Substitutions in a nanobody directed at a Bradyrhizobium RNA polymerase beta subunit

Target sequence: MAERLAQWRGLTRGQKIKTLIETKGADHDDIEHTMPPGTDGVVDQIERYTSEQGVVVTIVIWVDDKRDRSIVNAFDELDGPIEKFVEAI

Starting nanobody sequence: EVQLVESGGGVVQPGGSLRLSCAASGFTFSDYTMYWYRQAAGIERELIATIGVEGTALYVDSVKGRFTISRDNSENTMYLQMNSLRAEDTGLYYCARKLGRGYTELYWGQGTLVTVSS

Folding the sequences together gives this model.
Amino acid sequence: MAERLAQWRGLTRGQKIKTLIETKGADHDDIEHTMPPGTDGVVDQIERYTSEQGVVVTIVIWVDDKRDRSIVNAFDELDGPIEKFVEAI
Amino acid sequence: EVQLVESGGGVVQPGGSLRLSCAASGFTFSDYTMYWYRQAAGIERELIATIGVEGTALYVDSVKGRFTISRDNSENTMYLQMNSLRAEDTGLYYCARKLGRGYTELYWGQGTLVTVSS
Repeated sequence: MAERLAQWRGLTRGQKIKTLIETKGADHDDIEHTMPPGTDGVVDQIERYTSEQGVVVTIVIWVDDKRDRSIVNAFDELDGPIEKFVEAI
Repeated sequence: EVQLVESGGGVVQPGGSLRLSCAASGFTFSDYTMYWYRQAAGIERELIATIGVEGTALYVDSVKGRFTISRDNSENTMYLQMNSLRAEDTGLYYCARKLGRGYTELYWGQGTLVTVSS
């Protein structure tokens, strides 16, 4: 069971963010990308799970300036404080 | 290069114990949540235990109370203490780490075989 949160630790759904670490993922065509720290993205979802992982923040990370391609990363509380991974901008 | 090397598997009788180790290299071990998975023949790998960067441990119901996950960040090693082993615990045991700290995909070790039989 997951509860959607409007905000958590200063982040809101749709919040523009900058990554603070290297991120990797596949886009919608299954093409792999490695994006450097400082890449722009947006908070897609913030969900609280009662059973296992606590709060999970899902972000969309833009691959290019036109924002036609993206990768998705998700961070849970077991990974450490969300502030180590993203910064609100 | 990220490497995860499991060890400590073997053959034990039901009710026995084993301690598995996962030696990690090629990354900052203390920054990552770590996982134990197992795979019985003909079945997909299943998550059995998780340990967070601060040492919080989570277990699936089938191993709660019998298995203990732990980590020693100074030795870059994760452990799984397995007690009260049952035949259904037989399988290949893998340690795993996310590809990146925000990924859903995992790096896998090569696995260590645990056989529980009389």

The target sequence comes from the DNA-directed RNA polymerase beta subunit of Bradyrhizobium. At the starting site, binder T33 (CDR1), V53, T56 and L58 (CDR2), and K98 (CDR3) surround the target's helical residues L78 and D79. Further along CDR3, R101 lies against target I21 and F85, while G102 and Y103 meet the target's strand residues A74, K24 and G25. Numbering is sequential along each chain and follows no antibody scheme. All structures and binding effects here come from computation, not experiment.

For trial 1, consider G to K at position 102. Relative to the starting design, predicted affinity is lowered. Binder G102 forms a backbone hydrogen bond with target A74, whereas the lysine variant cannot be placed reliably. So close an approach may leave little room for a side chain.

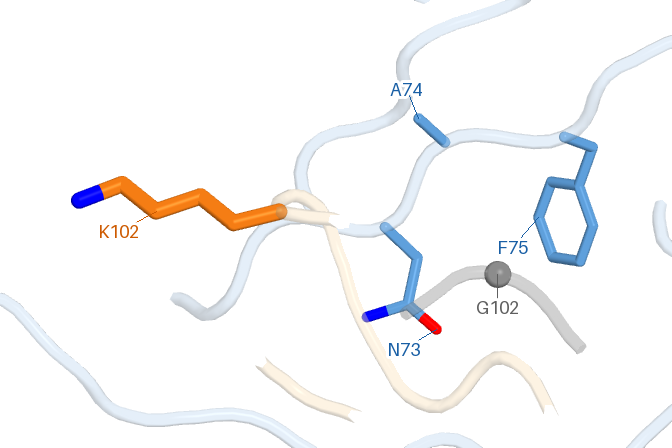
G to K at position 102, overlaid on the earlier pose, with the old residue gray, the new one orange and target N73, A74 and F75 blue. In every panel, a dashed line is a polar contact in that particular model; the text follows the consensus of the predictions, so the two can differ.

The trial 2 variant carries T to L at position 50, G to W at position 52 and R to W at position 101. Set against the start, it is a weaker predicted binder. Binder T50 and G52 graze target L78, and R101 rests on target I21 and F85, but the variant has no dependable pose. Crowding is plausible, although no single substitution can be blamed.

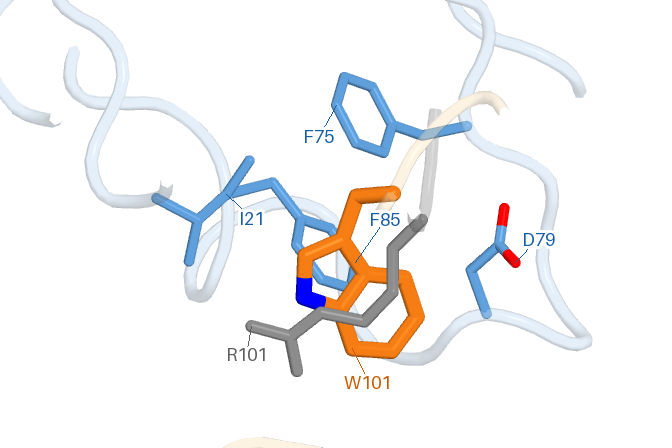
R to W at position 101, near target I21, F75, D79 and F85.

Were the binder to take on K to H at position 98, as in trial 3, the expected result would be weaker binding. Binder K98 forms a salt bridge with target D79. Histidine, shorter and mostly neutral, probably cannot reproduce it, though the variant's placement is too uncertain to tell.

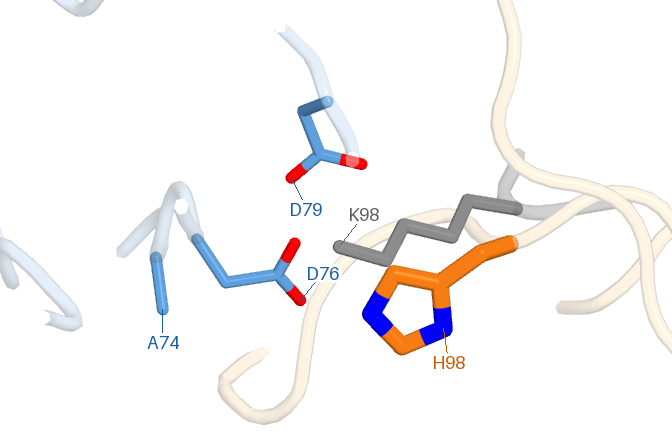
K to H at position 98, overlaid on the earlier pose near target A74, D76 and D79.

In trial 4, the binder is altered by T to Y at position 33 and R to M at position 101. Its modelled grip is thereby loosened. The small hydroxyl side chain of binder T33 hydrogen bonds to target D79 and the L78 backbone, where tyrosine may not fit. No convincing pose emerges, and the effect of methionine cannot be separated.

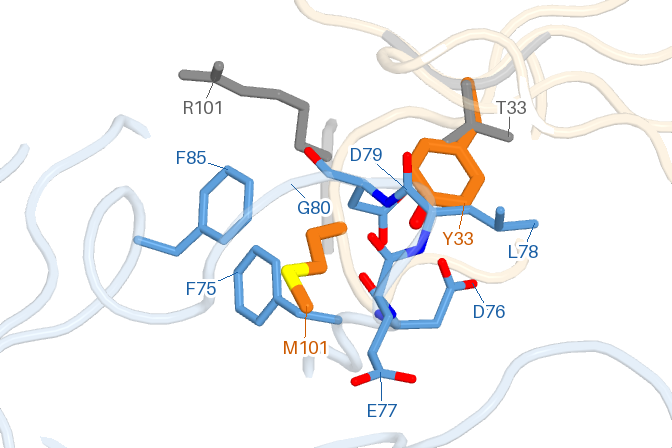
T to Y at position 33 and R to M at position 101, overlaid on the earlier pose near target F75, L78, D79 and F85.

In trial 5, R to Q at position 101 with Y to V at position 103 is predicted to strengthen binding. Glutamine keeps arginine's contacts with target I21 and F85. Valine gives up tyrosine's packing against target K24 and G25, only skimming K24 and A74, and binder D31 gains a salt bridge with target K84. Removing a charge from a hydrophobic patch may help, but neither substitution is isolated. Both are carried forward.

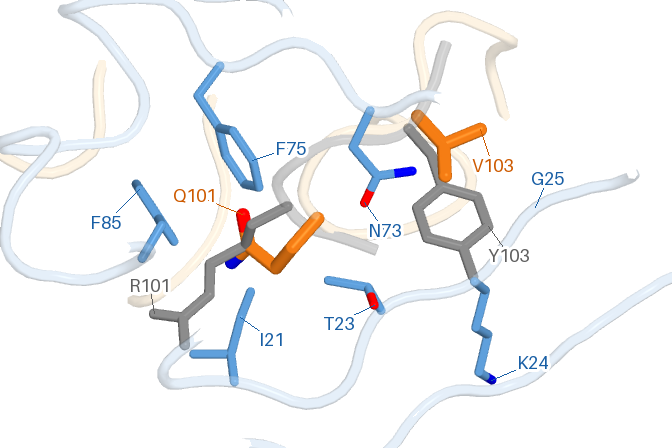
R to Q at position 101 and Y to V at position 103, near target I21, K24, G25 and F85.

The trial 6 variant, Q to I at position 101, is computed to bind better than the best design so far and replaces it. Isoleucine adds target F75 to the existing contacts with I21 and F85. A nonpolar side chain likely suits this patch well enough to outweigh the loss of the salt bridge between binder D31 and target K84.

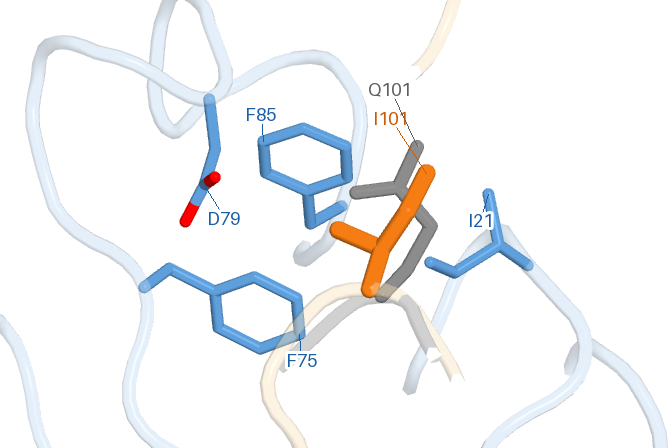
Q to I at position 101, near target I21, F75, D79 and F85.

For trial 7, consider V to I at position 53 and L to I at position 58. Predicted affinity is about the same, and neither is kept. Binder I53 preserves valine's backbone hydrogen bond with target L78 and contact with D79, adding G80. Binder I58 retains target E52 and L78 but loses Q53, while binder E105 approaches the like-charged target E32. These differences may be minor or may cancel.

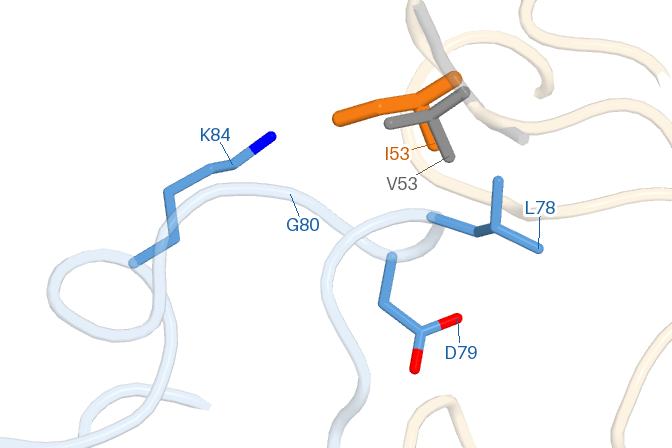
V to I at position 53, near target L78, D79, G80 and K84.

The trial 8 variant, L to Y at position 58, set against the best design so far, is a stronger predicted binder and is retained. Tyrosine lies against target E52 and L78, as leucine does, without the Q53 contact. Its ring may cover that surface better, but the contacts alone do not explain the gain.

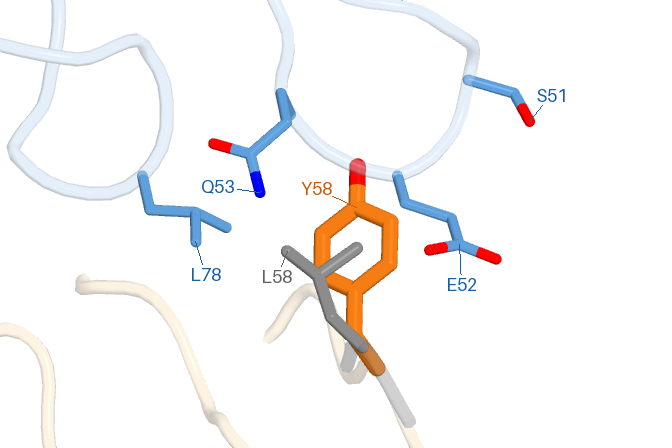
L to Y at position 58, near target S51, E52, Q53 and L78.

Were the binder to take on T to M at position 56, as in trial 9, essentially no change in binding would be expected. Both side chains rest on target L78, and the longer methionine finds no further partner. Threonine stays.

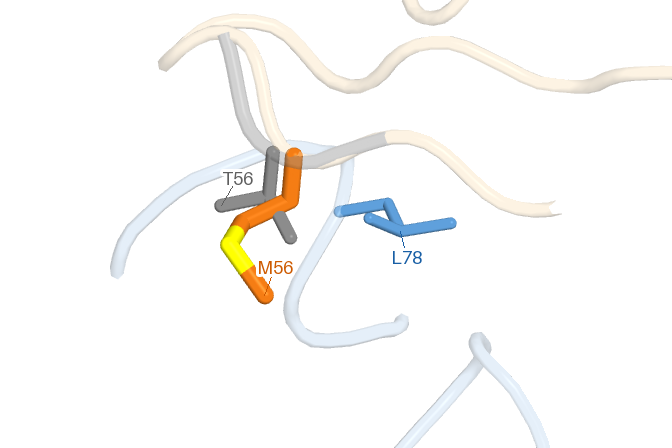
T to M at position 56, beside target L78.

In trial 10, the binder is altered by T to N at position 56 and I to R at position 101. Its predicted grip is greatly loosened. Binder N56 still meets target L78. Isoleucine contacts target I21, F75, D79 and F85, whereas arginine keeps only I21 and brings its charge near target K84. Lost packing and repulsion are likely causes, although asparagine may contribute.

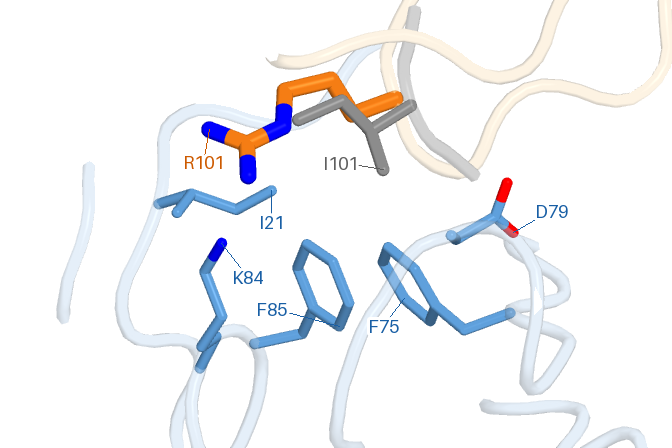
I to R at position 101, near target I21, F75, K84 and F85.

In trial 11, V to Y at position 53 is predicted to weaken binding sharply. Tyrosine lies against target L78, D79 and G80, but valine's backbone hydrogen bond with L78 is gone. The ring may push the two backbones apart, at a cost that broader contact does not repay.

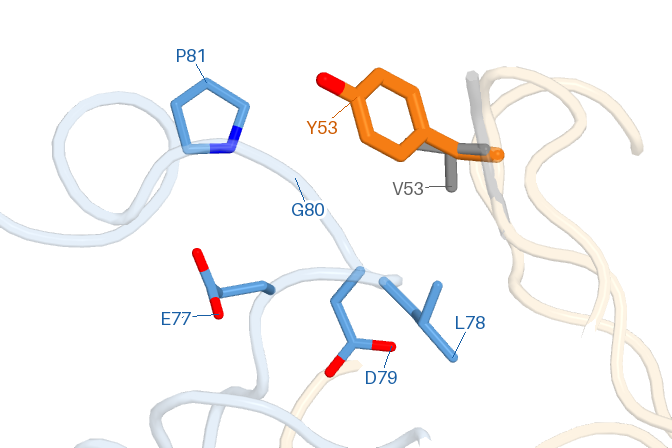
V to Y at position 53, near target L78, D79, G80 and P81.

The trial 12 variant combines Y to R at position 58, L to H at position 99 and V to Y at position 103. It is modelled to bind better, and all three are carried forward. Arginine keeps the packing against target E52 and L78, adding a hydrogen bond to the E52 backbone and a salt bridge with target D76, as suits an acidic surface. Binder H99, like leucine, only brushes target K24. Binder Y103 extends valine's contact with target K24 to G25 and hydrogen bonds to target E32. Meanwhile, binder T33 loses packing against target L78, and binder K98 loses salt bridges with target D76 and D79. The net gain cannot be assigned to one substitution.

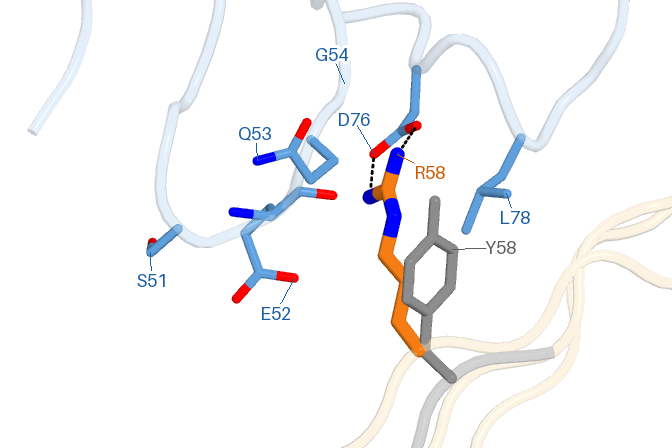
Y to R at position 58, near target E52, Q53, D76 and L78.

For trial 13, consider V to S at position 53. Relative to the best design so far, predicted affinity is greatly lowered. Valine's backbone bond with target L78 and packing against D79 give way to no lasting contact. Serine has the same backbone groups, so valine's nonpolar side chain probably helps hold them in place.

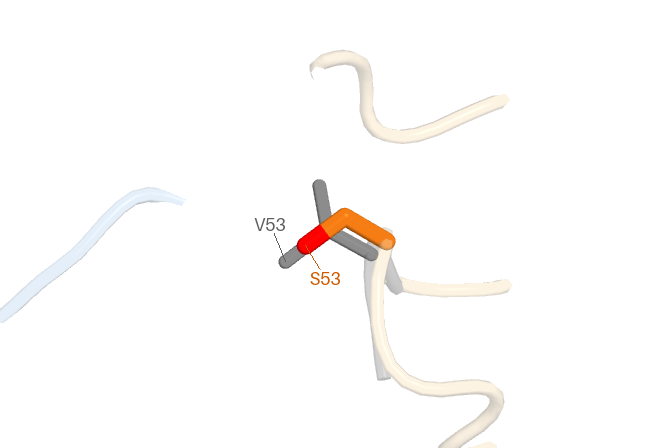
V to S at position 53, with the earlier binder overlaid on the new pose and no target residue close enough to draw.

The trial 14 variant, I to Q at position 101, set against the best design so far, is a much weaker predicted binder. Glutamine retains target I21 and F85 but loses F75 and D79. This reverses trial 6 and supports a preference for hydrophobic packing here.

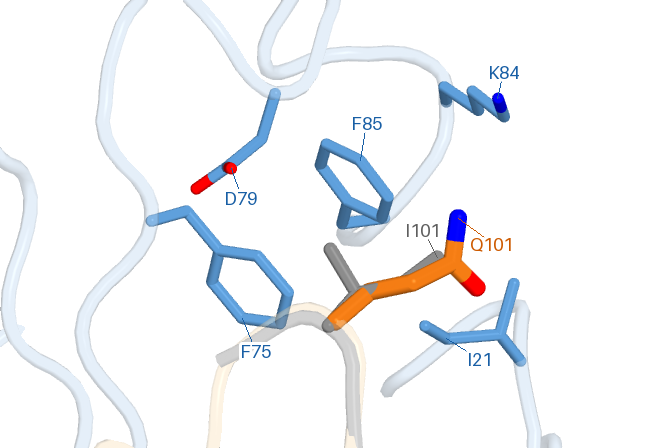
I to Q at position 101, near target I21, F75, D79 and F85.

Were the binder to take on G to L at position 52, I to Y at position 101 and Y to P at position 103, as in trial 15, a large loss of binding would be expected. No trustworthy pose is found. Leucine could crowd target L78, and tyrosine could overfill the patch at target I21, F75 and F85. Proline cannot keep the hydrogen bond to target E32 and could distort neighbouring binder G102. These possibilities remain unresolved.

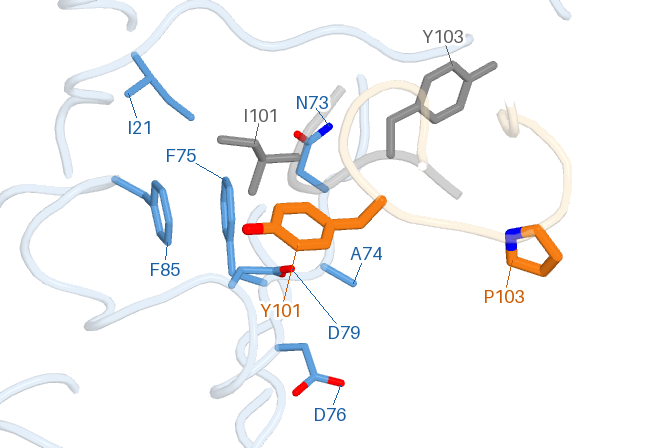
I to Y at position 101 and Y to P at position 103, overlaid on the earlier pose near target I21, A74, F75 and F85.

In trial 16, the binder is altered by Y to G at position 103. Its computed grip stays about as it was, and tyrosine remains. Glycine only grazes target K24 and N73, giving up the packing against K24 and G25 and the bond to E32. Those contacts apparently add little overall, which points toward binder R58 in trial 12 without proving its role.

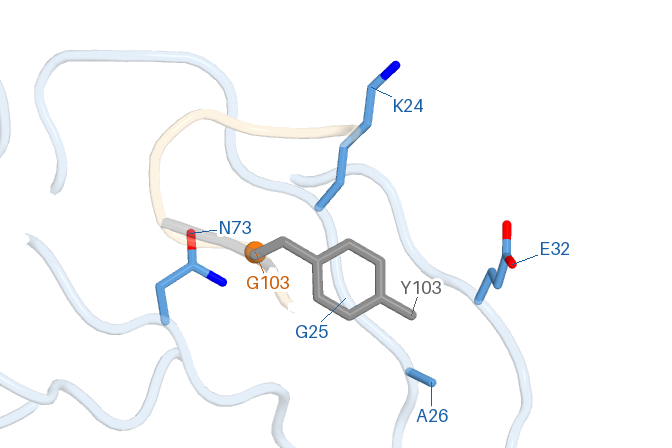
Y to G at position 103, near target K24, G25, E32 and N73.

In trial 17, I to K at position 101 is predicted to weaken binding severely. Lysine reaches target I21 and F85 but loses F75 and D79, and its charge probably suits the patch poorly. Binder K98 regains its salt bridge with target D79, which does not make up the loss.

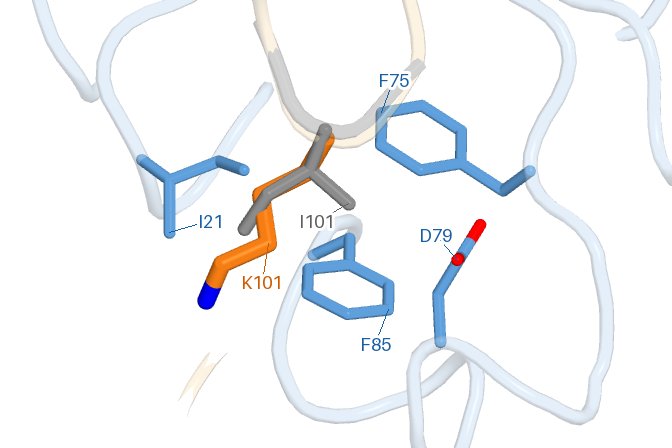
I to K at position 101, near target I21, F75, D79 and F85.

The trial 18 variant, V to L at position 53, is computed to bind far worse. Leucine only skims target L78 and D79 and loses valine's backbone hydrogen bond, while binder R58 loses its bond to the target E52 backbone. Since isoleucine keeps the bond to L78, branching at the beta carbon appears to matter as well as hydrophobicity.

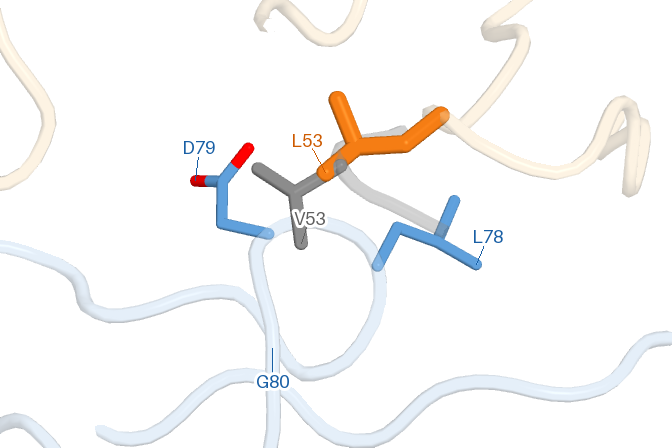
V to L at position 53, near target L78, D79 and G80.

The best design overall is that of trial 12: EVQLVESGGGVVQPGGSLRLSCAASGFTFSDYTMYWYRQAAGIERELIATIGVEGTARYVDSVKGRFTISRDNSENTMYLQMNSLRAEDTGLYYCARKHGIGYTELYWGQGTLVTVSS

It differs from the start by L to R at position 58, L to H at position 99 and R to I at position 101. It is predicted to bind far better than the start, and its interface is modelled with moderate confidence.

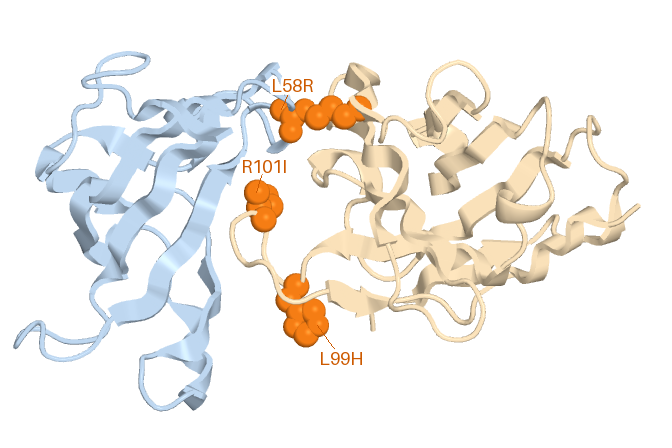
The final complex, with the target pale blue, the binder pale orange and side chains that differ from the start as orange spheres.

Against this target, the predictions favor isoleucine at binder position 101, on the hydrophobic patch of target I21, F75 and F85, and a nonpolar, beta-branched residue at position 53 that preserves the backbone bond with target L78. At binder position 58 they prefer tyrosine to leucine, and the best design uses arginine to reach target E52 and D76. They also favor keeping binder G102 against target A74, K98 over histidine even though its salt bridge is absent from the best design, and, less certainly, the hydrogen-bonding T33. Binder positions 56 and 103 appear more tolerant. The substitutions to avoid are glutamine or a positive charge at 101 and serine, leucine or tyrosine at 53. Added bulk at 33, 50 and 52 and aromatic rings at 101 also look unfavorable, though these occur only in combined trials.